Substitutions in a minibinder designed against a bacterial putative restriction endonuclease domain-containing protein

The starting design was a 91-residue minibinder that lay against its target through two helices. Its target was a putative restriction endonuclease domain-containing protein from bacteria, possibly represented here by a single domain. All structures and changes in binding described below were computed, not measured.

Target sequence: MLPDKKFISYEEFENIDIGNENLEFINGSVYMQAAPSVAHQTIVTNLSTEFGIYFRGKECRHFVSPFDVIFKNKDHKNKVQPDLTVICDRSGLNENNYIGIPTLVVEVLSPSTTSKDYIEKMNLYMQFGVKEYWIISPKSKTVEIFALSENGTYSEPIIYSKDDIVISEIFKDFSVRLQTLFI

Starting design: MIEEEKERLEERFRELRKRFWKIYFYMMENYKKLKDKGWFKKFDKLFKLAGELLELNQQDLGDREALEKFKKLLEEFEELIEEFEEILKKR

Predicted starting complex, target first:
């Protein structure tokens, strides 16, 4: 049995978040990021290389974790550290974080990722308008891509496996051979 | 062998996961209508199964006991998905 979660304000979270850089704050709950495995690092490194090549000379940039992304509206703030973040509207970039809505976010699953965490992050990104969200599973060697529809919601993801070529929905000329992400 | 069976079950889970997401977003778009008909209780069960399968799939399925548990839950997951897909056909 898991203990009951405590819900706190963002202000209370800030008092806990004393520069550790490993904490996330999602819908009132604090999460600590697990140390990444070699498999996790391999995927992030390979994908970062492909995005780096793709964005060369372009307006968008990408960042890899740890990198604080702060989602806020009139009443709520959330802080996440996506494994990879693509930003095309640079107006929210500050010295130490990004306050705004990334264009594309990638999360790589870990053995400790619960189904609640998985769904909660998907809903958060959809709610704030992240246009494209990738979930990468090292164990099953798959990529799932959720993309926002015109009515502001995600729909069923495109699931890539085996020998597929992964293609971004937003960046339609960006592709990567799925198998190369895991080597 | 265990490795071949594991691969087949993981592929089946990928296919069922695609179908699950179709149901998930349909439920979210139509929740008021479906809430009144009591479908949320069945959806909670489907959602819980999806989570259990995901968590098992993130672990090593090389042990016979874990593989049999995964197979059993996957069969239950498929049955419940089929039940929901019949709802999607009724308009």
């Amino acid at each position: 049995m898991l203990p009951d979660k405590k819900f706190i304000s963002y202000e209370e979270f800030e008092n806990i978040d004393i520069g550790n850089e490993n904490l996330e704050f999602i819908n009132g709950s604090v999460y600590m990021q697990a140390a990444p495995s070699v498999a996790h690092q391999t995927i992030v490194t390979n994908l970062s290389t492909e995005f780096g090549i793709y964005f060369r000379g372009k307006e968008c940039r990408h960042f890899v974790s740890p990198f604080d992304v702060i989602f806020k509206n009139k009443d709520h703030k959330n802080k996440v550290q996506p494994d990879l973040t693509v930003i095309c509207d640079r107006s929210g970039l500050n010295e130490n974080n990004y306050i705004g809505i990334p264009t594309l976010v990638v999360e790589v699953l870990s053995p400790s990722t619960t189904s609640k965490d998985y769904i909660e992050k998907m809903n958060l990104y959809m709610q704030f308008g992240v246009k494209e969200y990738w979930i990468i599973s090292p164990k099953s060697k798959t990529v799932e891509i959720f993309a926002l529809s015109e009515n502001g919601t995600y729909s069923e993801p495109i699931i890539y496996s085996k020998d597929d070529i992964v293609i971004s929905e937003i960046f339609k000329d960006f592709s990567v051979r799925l198998q190369t992400l895991f080597i | 062998m265990i490795e071949e069976e594991k691969e087949r079950l993981e592929e089946r889970f990928r296919e069922l996961r695609k179908r699950f997401w179709k149901i998930y977003f349909y439920m979210m778009e139509n929740y008021k209508k479906l809430k009144d008909k009591g479908w949320f209780k069945k959806f909670d069960k489907l959602f819980k199964l999806a989570g259990e399968l995901l968590e098992l799939n993130q672990q090593d399925l090389g042990d016979r006991e874990a593989l049999e548990k995964f197979k059993k839950l996957l069969e239950e997951f498929e049955e419940l998905i089929e039940e929901f897909e019949e709802i999607l056909k009724k308009r």

In binder helix 1, W21, Y24 and F25 covered a largely hydrophobic target surface that included Y118, I119, M122 and F146, while E11 and R17 formed salt bridges with target K162 and E144, respectively. Binder helix 2 met target I119 and Y118 through F47 and L54, and reached the loop at L109 through Q58. Throughout, residues numbered above 100 belong to the target and all others to the binder.

In our computational screen, G51H was predicted to leave binding about unchanged. The helix 2 glycine had only grazed target S115. With histidine the binder adopted a different pose, in which the new ring made marginal contact with L109, S140 and E144. The added bulk may have been hard to accommodate in the original arrangement. The starting sequence remained the working design, against which variants were compared.

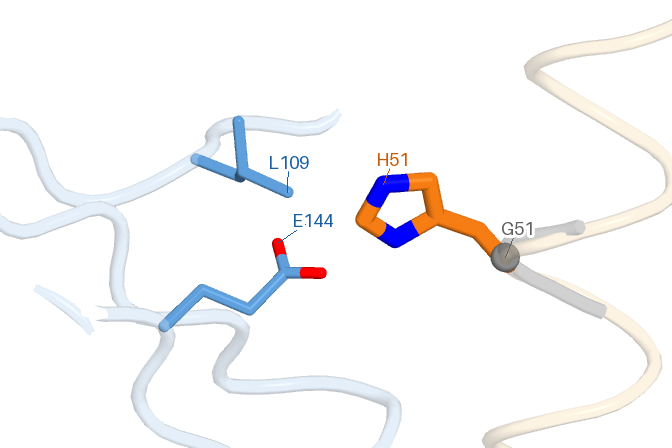
G51H near target L109 and E144, with the earlier binder laid onto the new pose and the old side chain in gray, the new one in orange and target residues in blue. Each close-up shows one of several predicted models, with close polar atoms joined by dashes; a bond that most other predictions lack is treated as absent in the text.

The prediction for E11R+R14Y+F25M+E55Q was weaker binding. No reliable pose emerged, so the new contacts could not be assessed. E11R put a positive charge where glutamate had paired with target K162, and F25M removed a ring that had rested on M122, F146 and Y154 through E156. Either could have been costly, but neither was separated from the changes at 14 and 55. The variant was set aside.

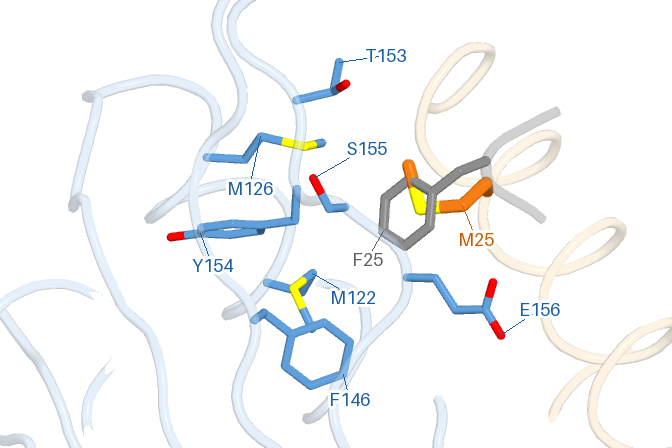
F25M with target residues including M122, F146, Y154 and E156.

On modelling, A50F appeared to help binding. Alanine had made no consistent contact, whereas phenylalanine reached from helix 2 to target Y118, probably burying more of that aromatic side chain. Binder Y24 also gained contact with I119, and Q58 formed a hydrogen bond to the backbone of T113. This became the working design.

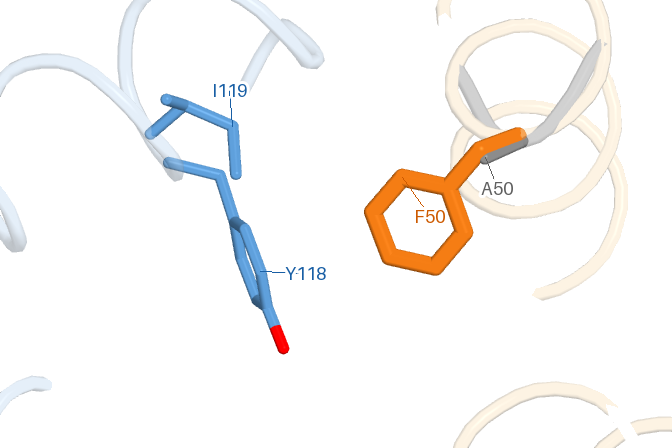
A50F beside target Y118 and I119.

Variant R14H+E55Y showed essentially no change in predicted affinity. Histidine kept the contact with target I159, lost that with S161 and removed a positive charge near K162. Tyrosine merely brushed P111 and T113, giving up the glutamate's contact with T114 and its hydrogen bond to the S115 backbone. Binder N57 and Q59 gained hydrogen bonds to S140 and the P111 backbone, while Q58 lost its bond to T113. Gains and losses may have cancelled, and the pair was not kept.

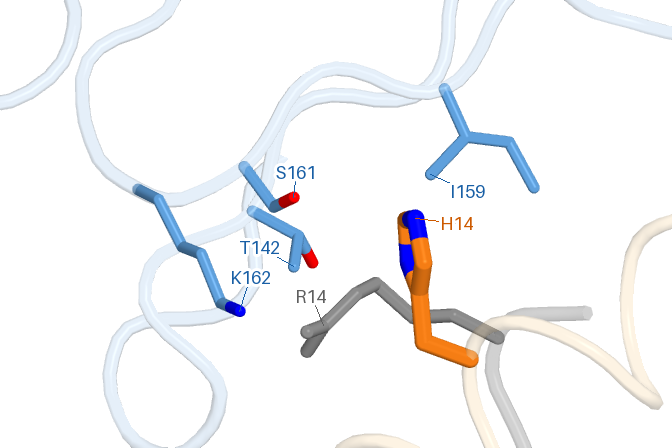
R14H with target T142, I159, S161 and K162.

In the screen, Y24H was predicted to weaken binding. The tyrosine had lain against target I119 and M122 while hydrogen bonding to N123, and without it the binder could not be placed with confidence. A shorter, more polar ring would plausibly struggle to cover the hydrophobic pair and still reach the asparagine. Y24 was retained.

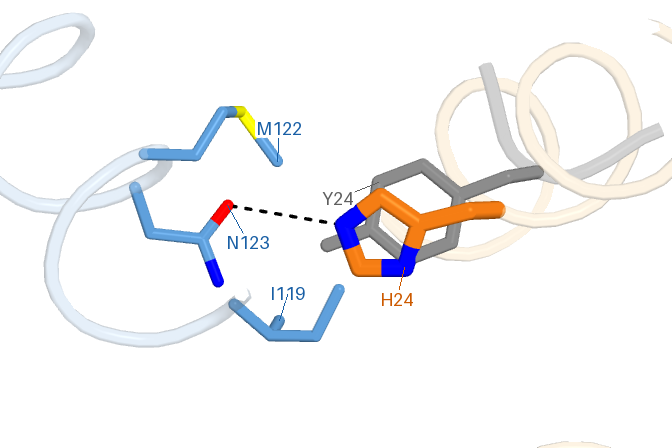
Y24H with target I119, M122 and N123.

For E10Y, computed binding was roughly flat. Neither glutamate nor tyrosine engaged the target consistently from this position in helix 1, although binder R14 picked up a contact with T142. The substitution was not adopted at this stage.

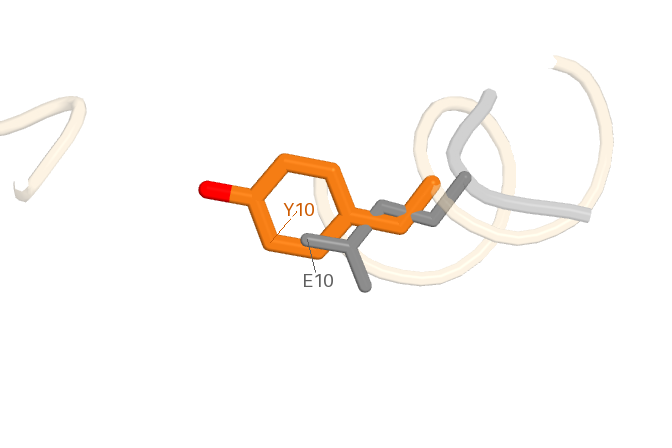
E10Y, with no target residue close enough to be drawn.

N57E seemed to favor binding in the model. The asparagine had lain at the fringe of target K139 and S140, and the longer glutamate settled against S140. Binder Q58 exchanged its hydrogen bond to the T113 backbone for one to S137. Better reach toward this polar loop may explain the gain; no salt bridge with K139 was seen. N57E joined A50F in the working design.

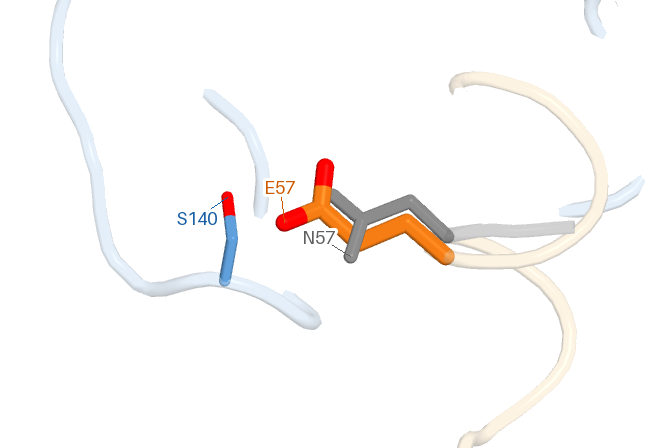
N57E beside target S140.

Variant W21V gave a large loss in predicted affinity. The tryptophan had spanned target Y118, I119, M122, F146, E156 and P157 and donated a hydrogen bond to E144. Valine is hydrophobic but offers neither that breadth nor a side-chain donor, which probably explains why no dependable pose was found. It was discarded.

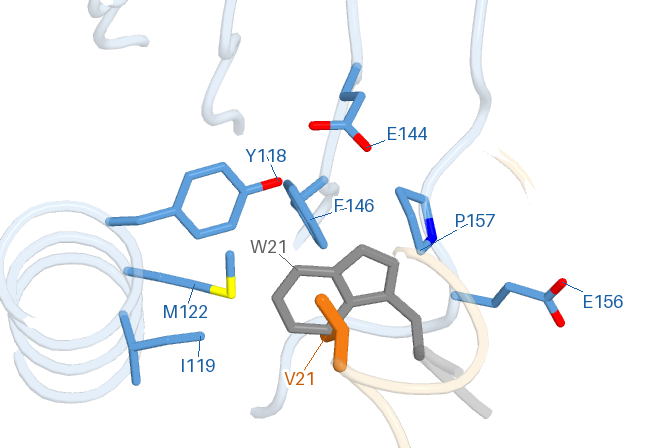
W21V with target residues including Y118, I119, M122, E144 and F146.

The screen predicted that Q59L would make little difference to binding. Glutamine and leucine alike only skimmed target P111, so the extra hydrophobicity apparently had little surface to bury. The working design was unchanged.

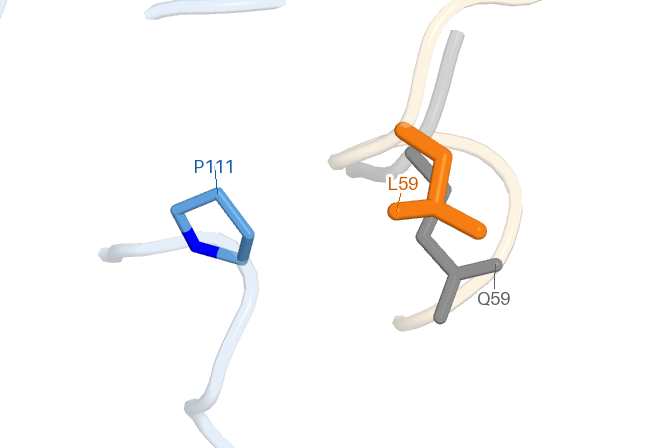
Q59L near target P111.

The prediction for W21H+E29R was sharply reduced binding. Histidine still met target M122, F146 and P157, but lost Y118, I119, E156 and the hydrogen bond to E144. Binder K22 and F25 also lost contact with E156. Position 29, previously unengaged, now touched N151 and hydrogen bonded to T153. The smaller ring at 21 was the likelier cause, although this variant alone could not establish that. Neither substitution was kept.

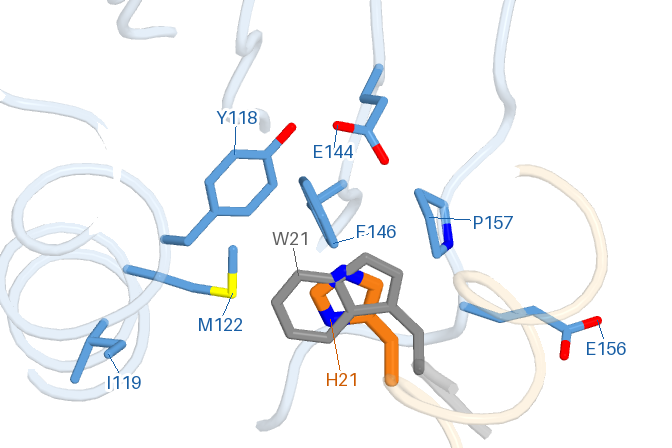
W21H with target residues including Y118, M122, F146 and P157.

Modelled by itself, E29R seemed neutral for binding. The arginine made only glancing contact with target N151, Y154 and E156, and binder E57 lost its contact with S140. This result pointed to W21H as the main source of the preceding loss. E29R was not carried forward.

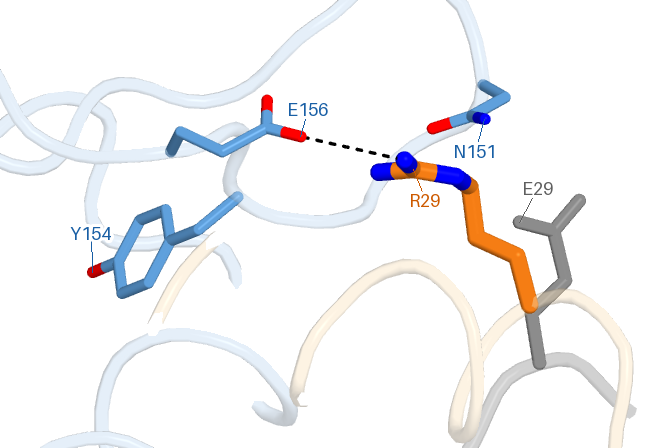
E29R near target N151, Y154 and E156.

Variant E10Y+R17K+F50L+E55M gave a gain in predicted affinity. Y10 now rested on target S140, and lysine at 17 preserved the salt bridge with E144. Leucine at 50 kept Y118 and added S115, showing that this contact did not require an aromatic ring. Position 55 stayed peripheral, with methionine near P111 and T113. Elsewhere, binder F20 reached I119, F47 gained a backbone hydrogen bond with S115, and E57 hydrogen bonded to S140. The helices may have seated more closely, but no single substitution could be credited, and E10Y had earlier been neutral alone. All four entered the working design.

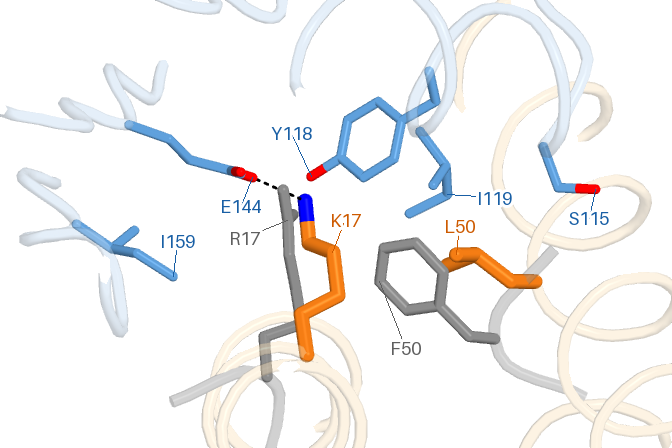
R17K and F50L with target S115, Y118, I119, E144 and I159.

In our screen, W21Y was predicted to weaken binding. Tyrosine hydrogen bonded to target Y118 and E144 and lay against Y118, F146 and P157, but it no longer covered I119 or M122. Binder F25 also lost E156. The polar bonds apparently did not make up for the hydrophobic coverage of the larger indole, and W21 stayed.

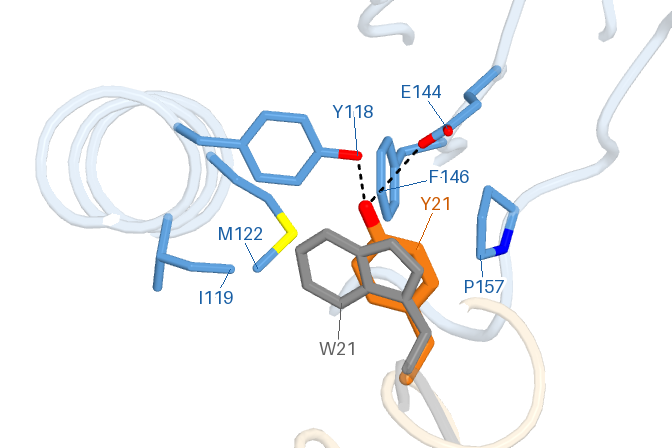
W21Y with target Y118, I119, M122, E144, F146 and P157.

For K17P+F25L+L50M+M55Q, computed binding fell steeply. The model gave no trustworthy placement of the binder. Proline removed the charge that had paired with target E144 and would be expected to distort helix 1, while leucine replaced the broad ring lying on M122, F146 and Y154. The changes at 50 and 55 looked milder, but their effects could not be separated from the others. The variant was dropped.

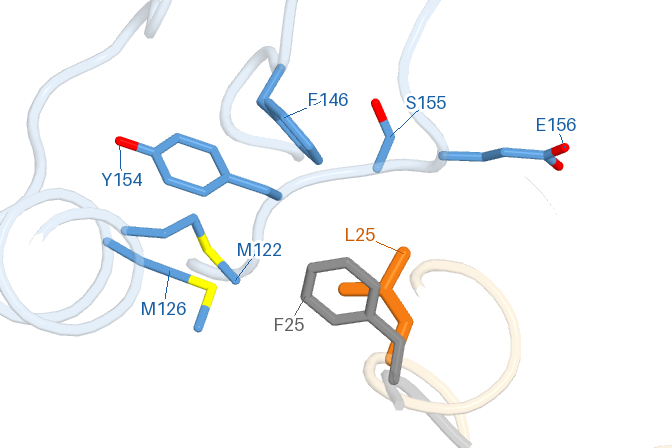
F25L with target residues including M122, F146, Y154 and E156.

E11D+R14I appeared to improve binding in the model. The shorter aspartate maintained the salt bridge with target K162. Arginine at 14 had contacted I159 and S161 while holding a like charge near K162; isoleucine instead sat against T142. Relief of repulsion and a compact nonpolar contact could both have contributed, although removing this charge in R14H+E55Y had brought no net gain. Both substitutions were carried forward, with their individual effects unresolved.

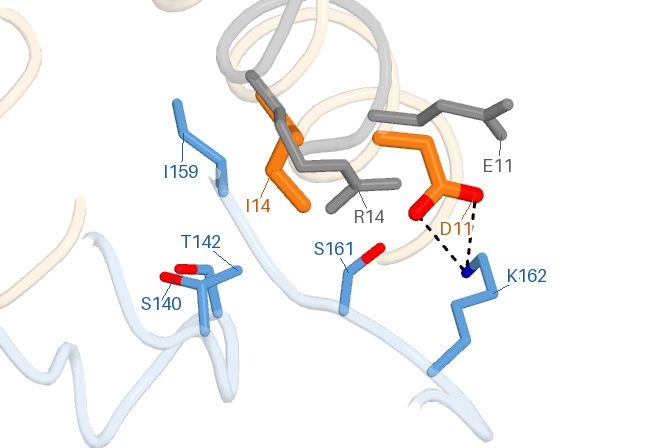
R14I and E11D with target S140, T142, I159, S161 and K162.

Variant W21V+K22N+F25Y+E57K showed a large loss in predicted affinity. Its pose was too uncertain to interpret. It replaced the lysine contacting target E156, the phenylalanine on M122 and F146, and the glutamate that hydrogen bonded to S137 and S140. Because W21V alone had already caused a large loss, the result said little about the other three substitutions. The working design was retained.

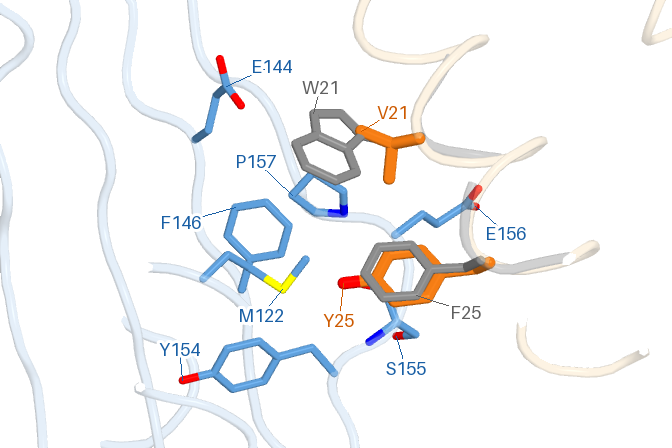
W21V and F25Y with target residues including M122, E144, F146 and Y154, shown with the variant laid onto the earlier design's pose.

The best design overall carried E10Y+E11D+R14I+R17K+A50L+E55M+N57E relative to the start. It was predicted to bind far better than the starting design, and its interface was modelled with confidence.

Final design: MIEEEKERLYDRFIELKKRFWKIYFYMMENYKKLKDKGWFKKFDKLFKLLGELLMLEQQDLGDREALEKFKKLLEEFEELIEEFEEILKKR

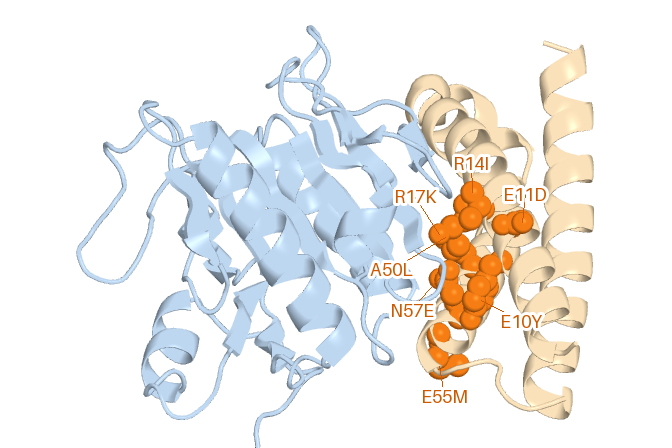
The final complex, with the target in pale blue, the binder in pale orange and side chains that differ from the start as orange spheres.

The predictions favored a broad aromatic face on helix 1 against target Y118, I119, M122 and F146. Tryptophan at binder position 21 outperformed every replacement tried, and tyrosine at 24 combined hydrophobic cover with a hydrogen bond to N123. Phenylalanine at 25 also appeared worth keeping, although it was never changed alone. On helix 2, they favored leucine or phenylalanine at 50 against Y118, alongside F47 and L54, and glutamate at 57, which together with Q58 engaged the target around S137 and S140.

At the edge of the site, the favored design paired an acid at 11 with target K162 and a base at 17 with E144, and placed a nonpolar residue at 14 on T142. The substitutions tried singly at 10, 29, 51 and 59 offered little predicted benefit. The models argued most clearly against smaller side chains at 21 and 24 and, less directly, against a positive charge facing K162 or a proline within helix 1.